# Reading an interface: a minibinder for 4-carboxymuconolactone decarboxylase

The target, 4-carboxymuconolactone decarboxylase from Streptosporangiaceae: MDDPLAERRFVDVWSRPELSDRDRRLVLVGLLVAQGLDDELEIQLDAALRTGDLTPGELRAVVALVVHYAGASRGARLDRQAQDLIERTARG

The starting binder, 64 residues long: MSPESVKEFLRILEKRPPIAASTALAIFELIEKGDLDTARYIIEAFKNDPEMKDILMKLVEEMQ

A model of the two together, with the target as the first chain:
């Protein structure tokens, strides 16, 4: 019988065609916020902005959605983190 | 970046837990885009993983 977790490699999961790379990043972002992994979260958002995977407007929309679920403390940190990143990456 | 170094990166990446692998992949994306200063700074996330840190730095050096 198939074991759905057997031999799943990171690259196989990250390349599944049912989700775009952007979709997968958004799921990861939600998990990182929920787990309080702020350093890992900043890396993902910074890369997303610098590669163009997320626009600043899209990042703000993600923040607006997520803060309703993250609680006041994590929501405020996410909002500040995102704003700081948008400002730092505004350089072309 | 040489194909040999990219293959080595992927081999090392596959042996890490998923969040660490995703972090390394985000750094790899920055290197591919040529944002080498940001990549160098973020590579310190792997200060306790010298195998991953070394291959990421090798990729940075190959892009200079």
């Amino acid at each position: 019988m198939d074991d759905p977790l057997a031999e799943r490699r990171f690259v196989d999961v990250w390349s599944r065609p049912e989700l775009s790379d952007r979709d997968r990043r958004l799921v990861l972002v939600g998990l990182l916020v929920a787990q309080g992994l702020d350093d890992e979260l900043e890396i993902q958002l910074d890369a997303a902005l610098r590669t163009g995977d997320l626009t600043p407007g899209e990042l703000r929309a993600v923040v607006a959605l997520v803060v309703h679920y993250a609680g006041a403390s994590r929501g405020a940190r996410l909002d500040r983190q995102a704003q700081d990143l948008i400002e730092r990456t505004a350089r072309g | 970046m040489s194909p040999e170094s990219v293959k080595e990166f992927l081999r090392i990446l596959e042996k890490r837990p998923p969040i660490a692998a995703s972090t390394a992949l985000a750094i790899f994306e920055l290197i591919e885009k040529g944002d080498l200063d940001t990549a160098r700074y973020i590579i310190e996330a792997f200060k306790n993983d010298p195998e991953m840190k070394d291959i990421l730095m090798k990729l940075v050096e190959e892009m200079q």

The site is mostly helical. The binder's first two helices meet target F10, its second and third meet target I43, and charged target residues such as R25, E40 and R50 lie alongside these nonpolar patches.

All structures and outcomes here are computed predictions, untested by experiment. Each design makes one substitution in the incumbent, the best binder so far, and is compared with it.

## 1. S22A

Binder S22, in helix 2, rests against target F10 and makes a backbone hydrogen bond to Q44. What happens without its hydroxyl?

Prediction: Computed binding goes down, and the starting binder remains the incumbent. Alanine keeps the backbone bond but loses touch with F10, which may account for the loss.

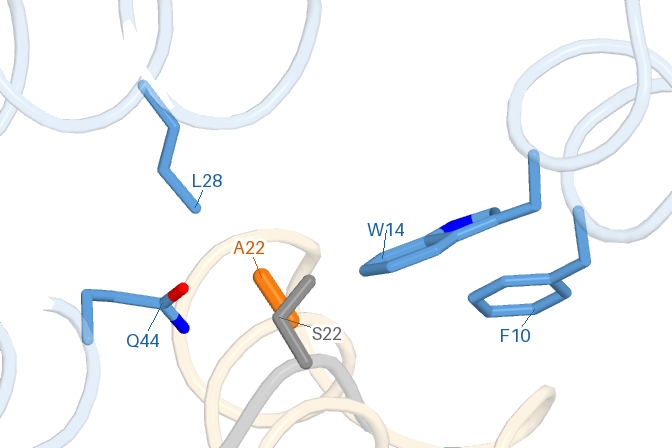
S22A near target F10, W14, L28 and Q44, with the old side chain gray, the new one orange and target residues blue. In every panel, a dashed line is a polar contact in that particular model; some don't hold up in repeat predictions, and the text doesn't count them.

## 2. L25M

Further along helix 2, L25 touches target F10 and W14. How does unbranched methionine compare?

Prediction: The modelled interface improves, and L25M is carried forward. M25 keeps F10 but gives up W14, so the contacts alone do not explain the gain. Perhaps a flexible chain fits the F10 ring more comfortably.

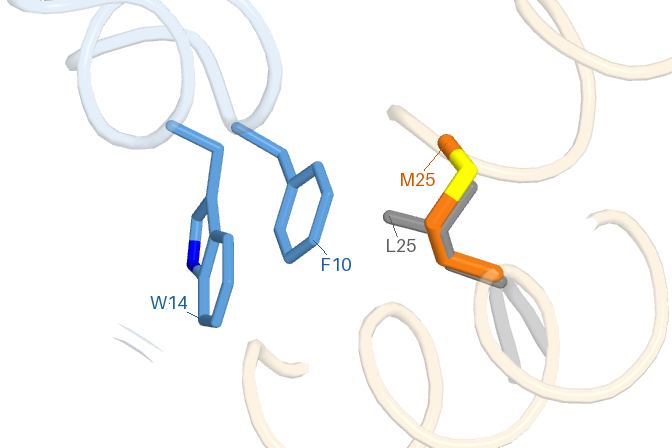
L25M beside target F10 and W14.

## 3. E14R

In helix 1, E14 lies against target R9, F10 and V11, hydrogen bonding to the backbone of F10 and V11. What does reversing its charge do?

Prediction: A large predicted loss, and the incumbent stays. The binder can no longer be placed reliably on the target. Arginine's side chain cannot accept hydrogen bonds from backbone amides, and it may also repel R9.

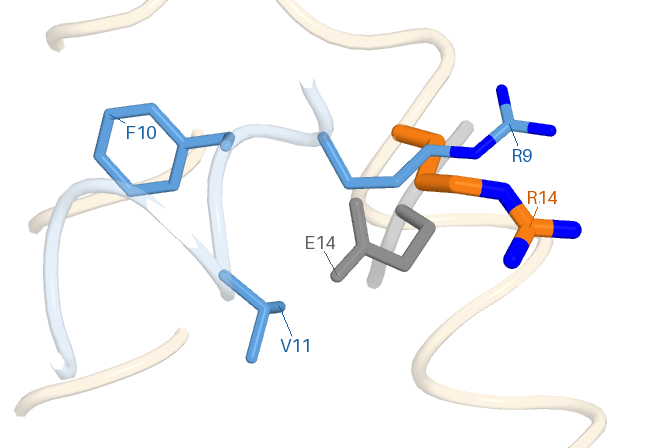
E14R with target R9, F10 and V11.

## 4. A26D

A26, in helix 2, only grazes target I43, Q44 and A47. What follows if it becomes aspartate?

Prediction: The modelled interface deteriorates sharply, leaving no dependable bound arrangement, so alanine stays. A carboxylate in this close, partly nonpolar space would probably shed water without adequate compensation.

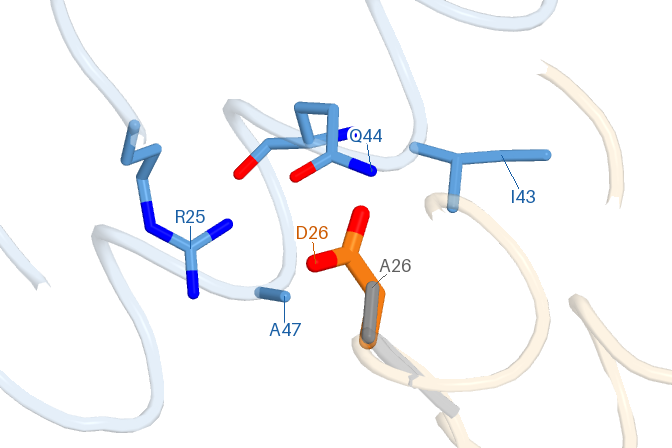
A26D, laid onto the earlier design's pose, with target R25, I43, Q44 and A47.

## 5. A45Y

In helix 3, A45 makes only glancing contact with target I43. How does a much larger tyrosine fare?

Prediction: Computed binding goes up, and A45Y joins the incumbent. Y45 lies against target E40 and I43 and hydrogen bonds to E40. Binder K33 loses its contact with target T51, but the surface covered by the ring seems to outweigh that.

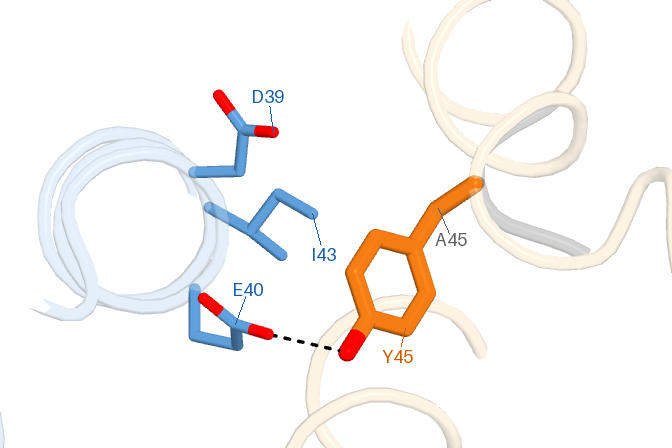
A45Y near target D39, E40 and I43.

## 6. I19L

I19, in helix 2, sits against target L32 and E40. Does it matter if leucine moves the branch one carbon outward?

Prediction: The predicted effect is negative, and isoleucine stays. L19 keeps E40 and trades L32 for target L37. Meanwhile binder E14 loses its F10 contact and its hydrogen bonds to the target backbone, suggesting that the altered shape disturbs the fit nearby.

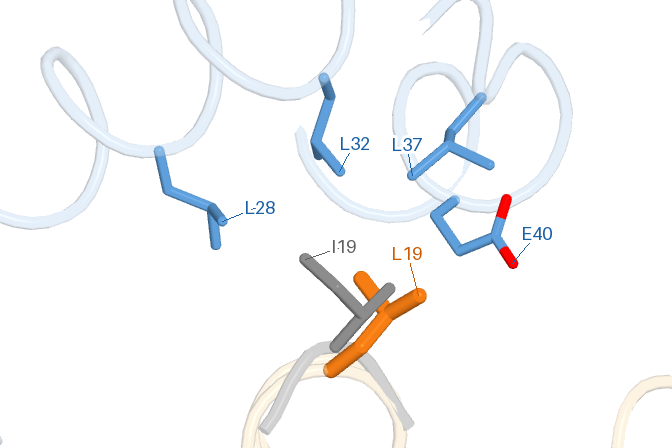
I19L among target L28, L32, L37 and E40.

## 7. A21L

A21, in helix 2, presents its methyl group to target F10. What does a longer nonpolar side chain, leucine, do here?

Prediction: Computed binding goes down steeply, so the incumbent holds. The binder shifts, L21 merely brushes F10, and binder L13 and E14 lose their contacts with that residue. New contacts from binder Y41 to target D46 and R50 do not compensate. Leucine is probably too bulky for the space.

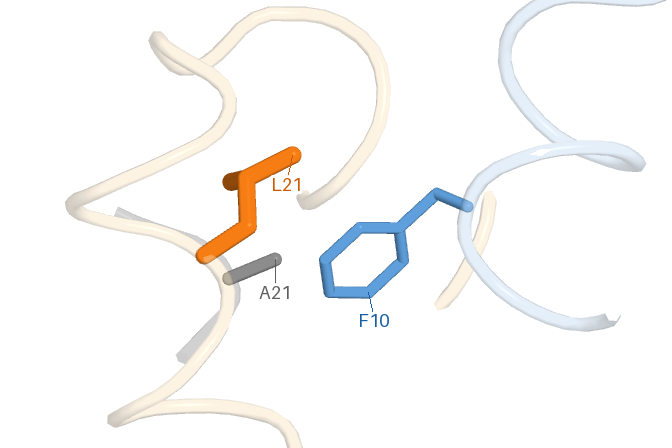
A21L beside target F10.

## 8. P18L

P18, early in helix 2, has only slight contact with target F10. What comes of exchanging it for leucine?

Prediction: The predicted effect is strongly negative, with no trustworthy placement of the binder, and proline stays. So faint a contact hardly explains this. Proline may set the geometry at the start of the helix, or leucine may crowd the target.

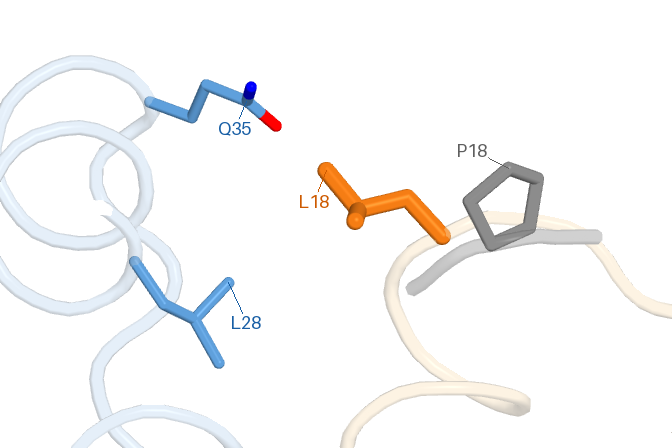
P18L near target L28 and Q35.

## 9. I42Y

Binder I42, in helix 3, touches target I43. How does the interface respond to tyrosine?

Prediction: A predicted gain, and I42Y is carried forward. Y42 lies across target E42, I43 and D46 and hydrogen bonds to E42, D46 and R88. Binder K33 regains target T51, while binder D35 loses some contact with R50. The ring's broader reach is a plausible cause.

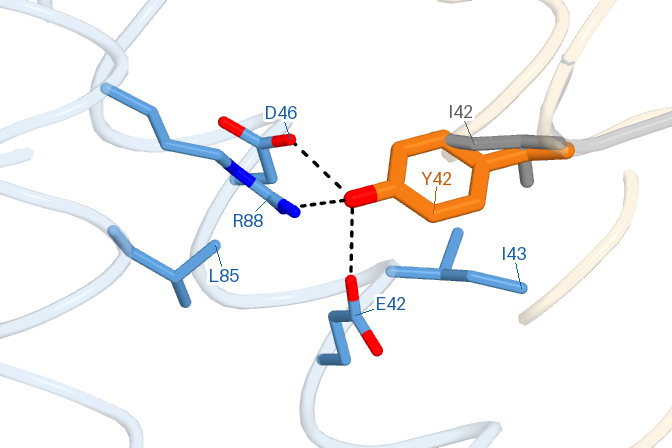
I42Y with target E42, I43, D46, L85 and R88.

## 10. I19V

Binder I19 still meets target L32 and E40. What about valine, one carbon smaller?

Prediction: Computed binding is essentially level, and the incumbent stays. V19 touches target L37 and E40, just as leucine does, so losing L32 is unlikely to explain leucine's result. Branching next to the backbone, shared by valine and isoleucine, may be what matters.

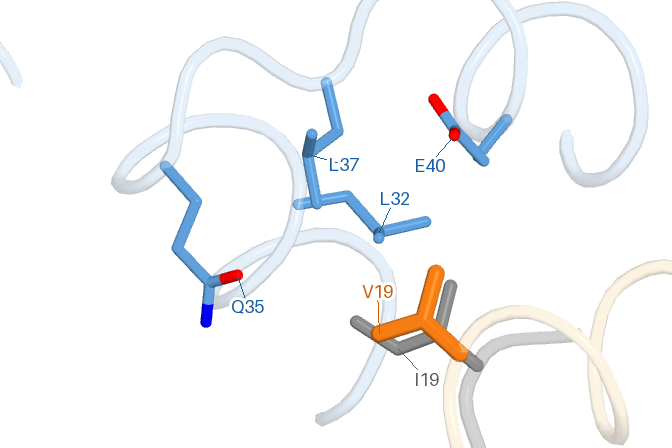
I19V among target L32, Q35, L37 and E40.

## 11. L30E

L30, in helix 2, leans on target A47 and R50. What happens with glutamate beside that arginine?

Prediction: The modelled interface deteriorates severely, and leucine stays. No convincing complex emerges. Although a salt bridge looks possible, leucine probably covers A47 and the nonpolar stem of R50, a job that suits a charged group poorly.

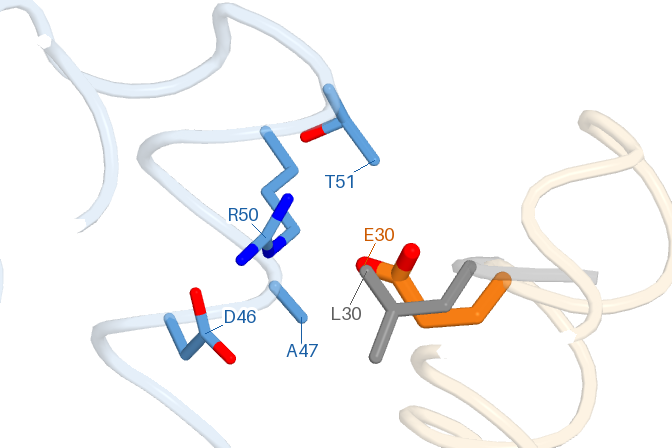
L30E near target D46, A47, R50 and T51.

## 12. T23Y

T23, in helix 2, contacts target I43. Does a tyrosine here change anything?

Prediction: The predicted effect is neutral, so threonine is retained. Y23 reaches target E40 and I43, and binder A26 and I27 also settle against I43, but Y45 loses it. Contact may be redistributed more than added.

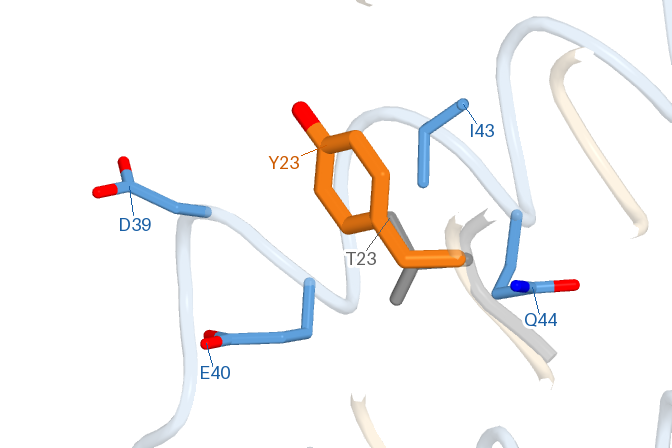
T23Y with target D39, E40, I43 and Q44.

## 13. R16Q

R16, in the loop after helix 1, has no lasting contact with the target. What if neutral glutamine replaces it?

Prediction: The modelled interface holds steady, as does the incumbent. Q16 finds no regular partner either, which suggests that this charge contributes little to the interface.

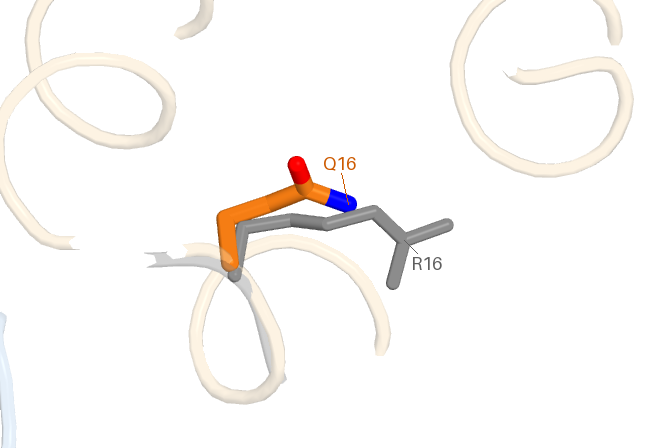
R16Q, with no target residue close enough to be drawn.

## 14. Y45H

Binder Y45 covers target E40 and I43 and hydrogen bonds to E40. How does histidine's smaller ring compare?

Prediction: Computed binding hardly moves, and tyrosine stays. H45 touches the same residues without the hydrogen bond, so ring contact is the likelier source of the advantage over alanine.

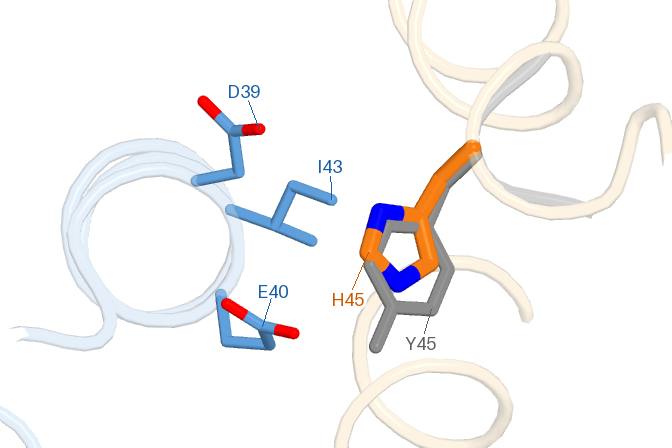
Y45H beside target D39, E40 and I43.

## 15. Y42F

Binder Y42 spans target E42, I43 and D46, with hydrogen bonds to E42, D46 and R88. Phenylalanine removes just the hydroxyl. What is the effect?

Prediction: Neither a predicted gain nor a loss, and the incumbent is kept. F42 loses the hydrogen bonds but preserves the ring contacts, and binder D35 recovers its fuller contact with target R50. The ring appears to do most of the work.

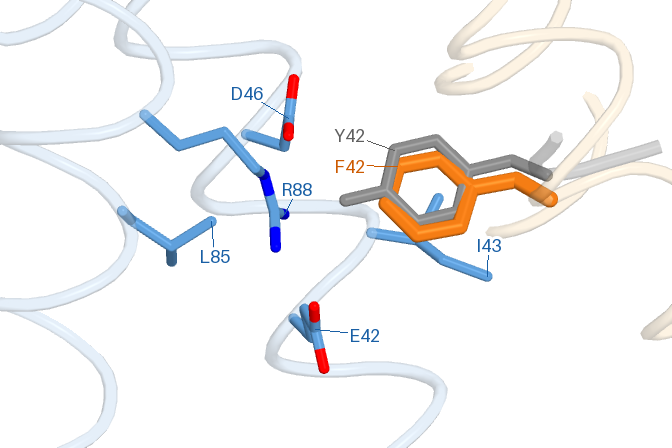
Y42F with target E42, I43, D46, L85 and R88.

## 16. E14D

Binder E14 touches target F10 and V11 and hydrogen bonds to their backbone. What if aspartate carries the same charge on a shorter chain?

Prediction: Computed binding is about the same, so glutamate stays. D14 lets go of F10, keeps its contact and hydrogen bond with V11, and forms a salt bridge with target R9. Set beside E14R, this suggests that an acidic group matters more than its exact reach.

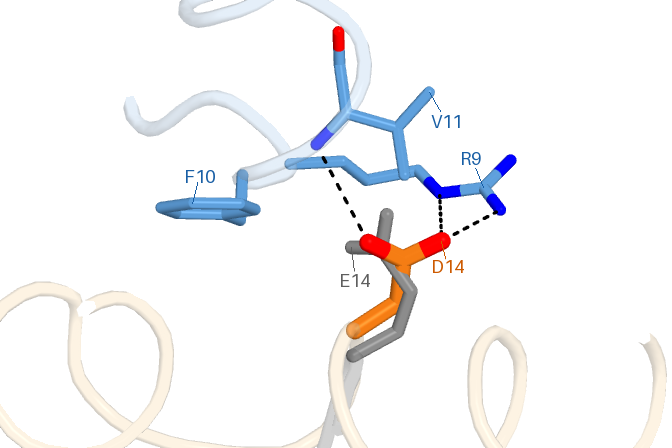
E14D near target R9, F10 and V11.

## What the target asks of a binder

The best design of the series combines L25M, I42Y and A45Y: MSPESVKEFLRILEKRPPIAASTAMAIFELIEKGDLDTARYYIEYFKNDPEMKDILMKLVEEMQ

Its interface is modelled with confidence and shows a large predicted gain over the start.

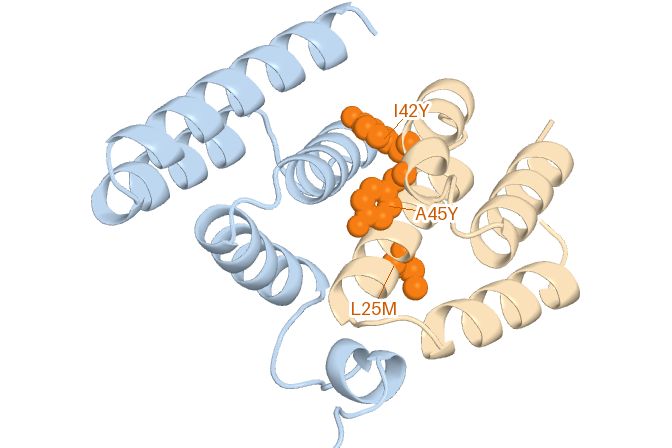
The whole final complex, with the target pale blue, the binder pale orange and the side chains that differ from the start as orange spheres.

Around target F10, the predictions favor a close fit from binder L13, a small A21 and M25, with serine preferred to alanine at 22. They also favor an acidic residue at 14, facing the target backbone near R9.

Around target I43, they favor rings at binder positions 42 and 45: tyrosine or phenylalanine at 42, and tyrosine or histidine at 45. The tyrosines' hydrogen bonds appear dispensable, at least one position at a time. Binder position 19 suits isoleucine or valine, and position 30 suits nonpolar leucine. Salt bridges from binder E29 to target R25 and from binder D35 to target R50 persist, though no substitution tests them.

The predictions disfavor arginine at binder position 14, acids at 26 or 30, and leucine in place of P18, I19 or A21. Both P18 and A26 make little contact, yet changing either brings a large predicted loss, so sparse contact does not mean that a position is free to vary.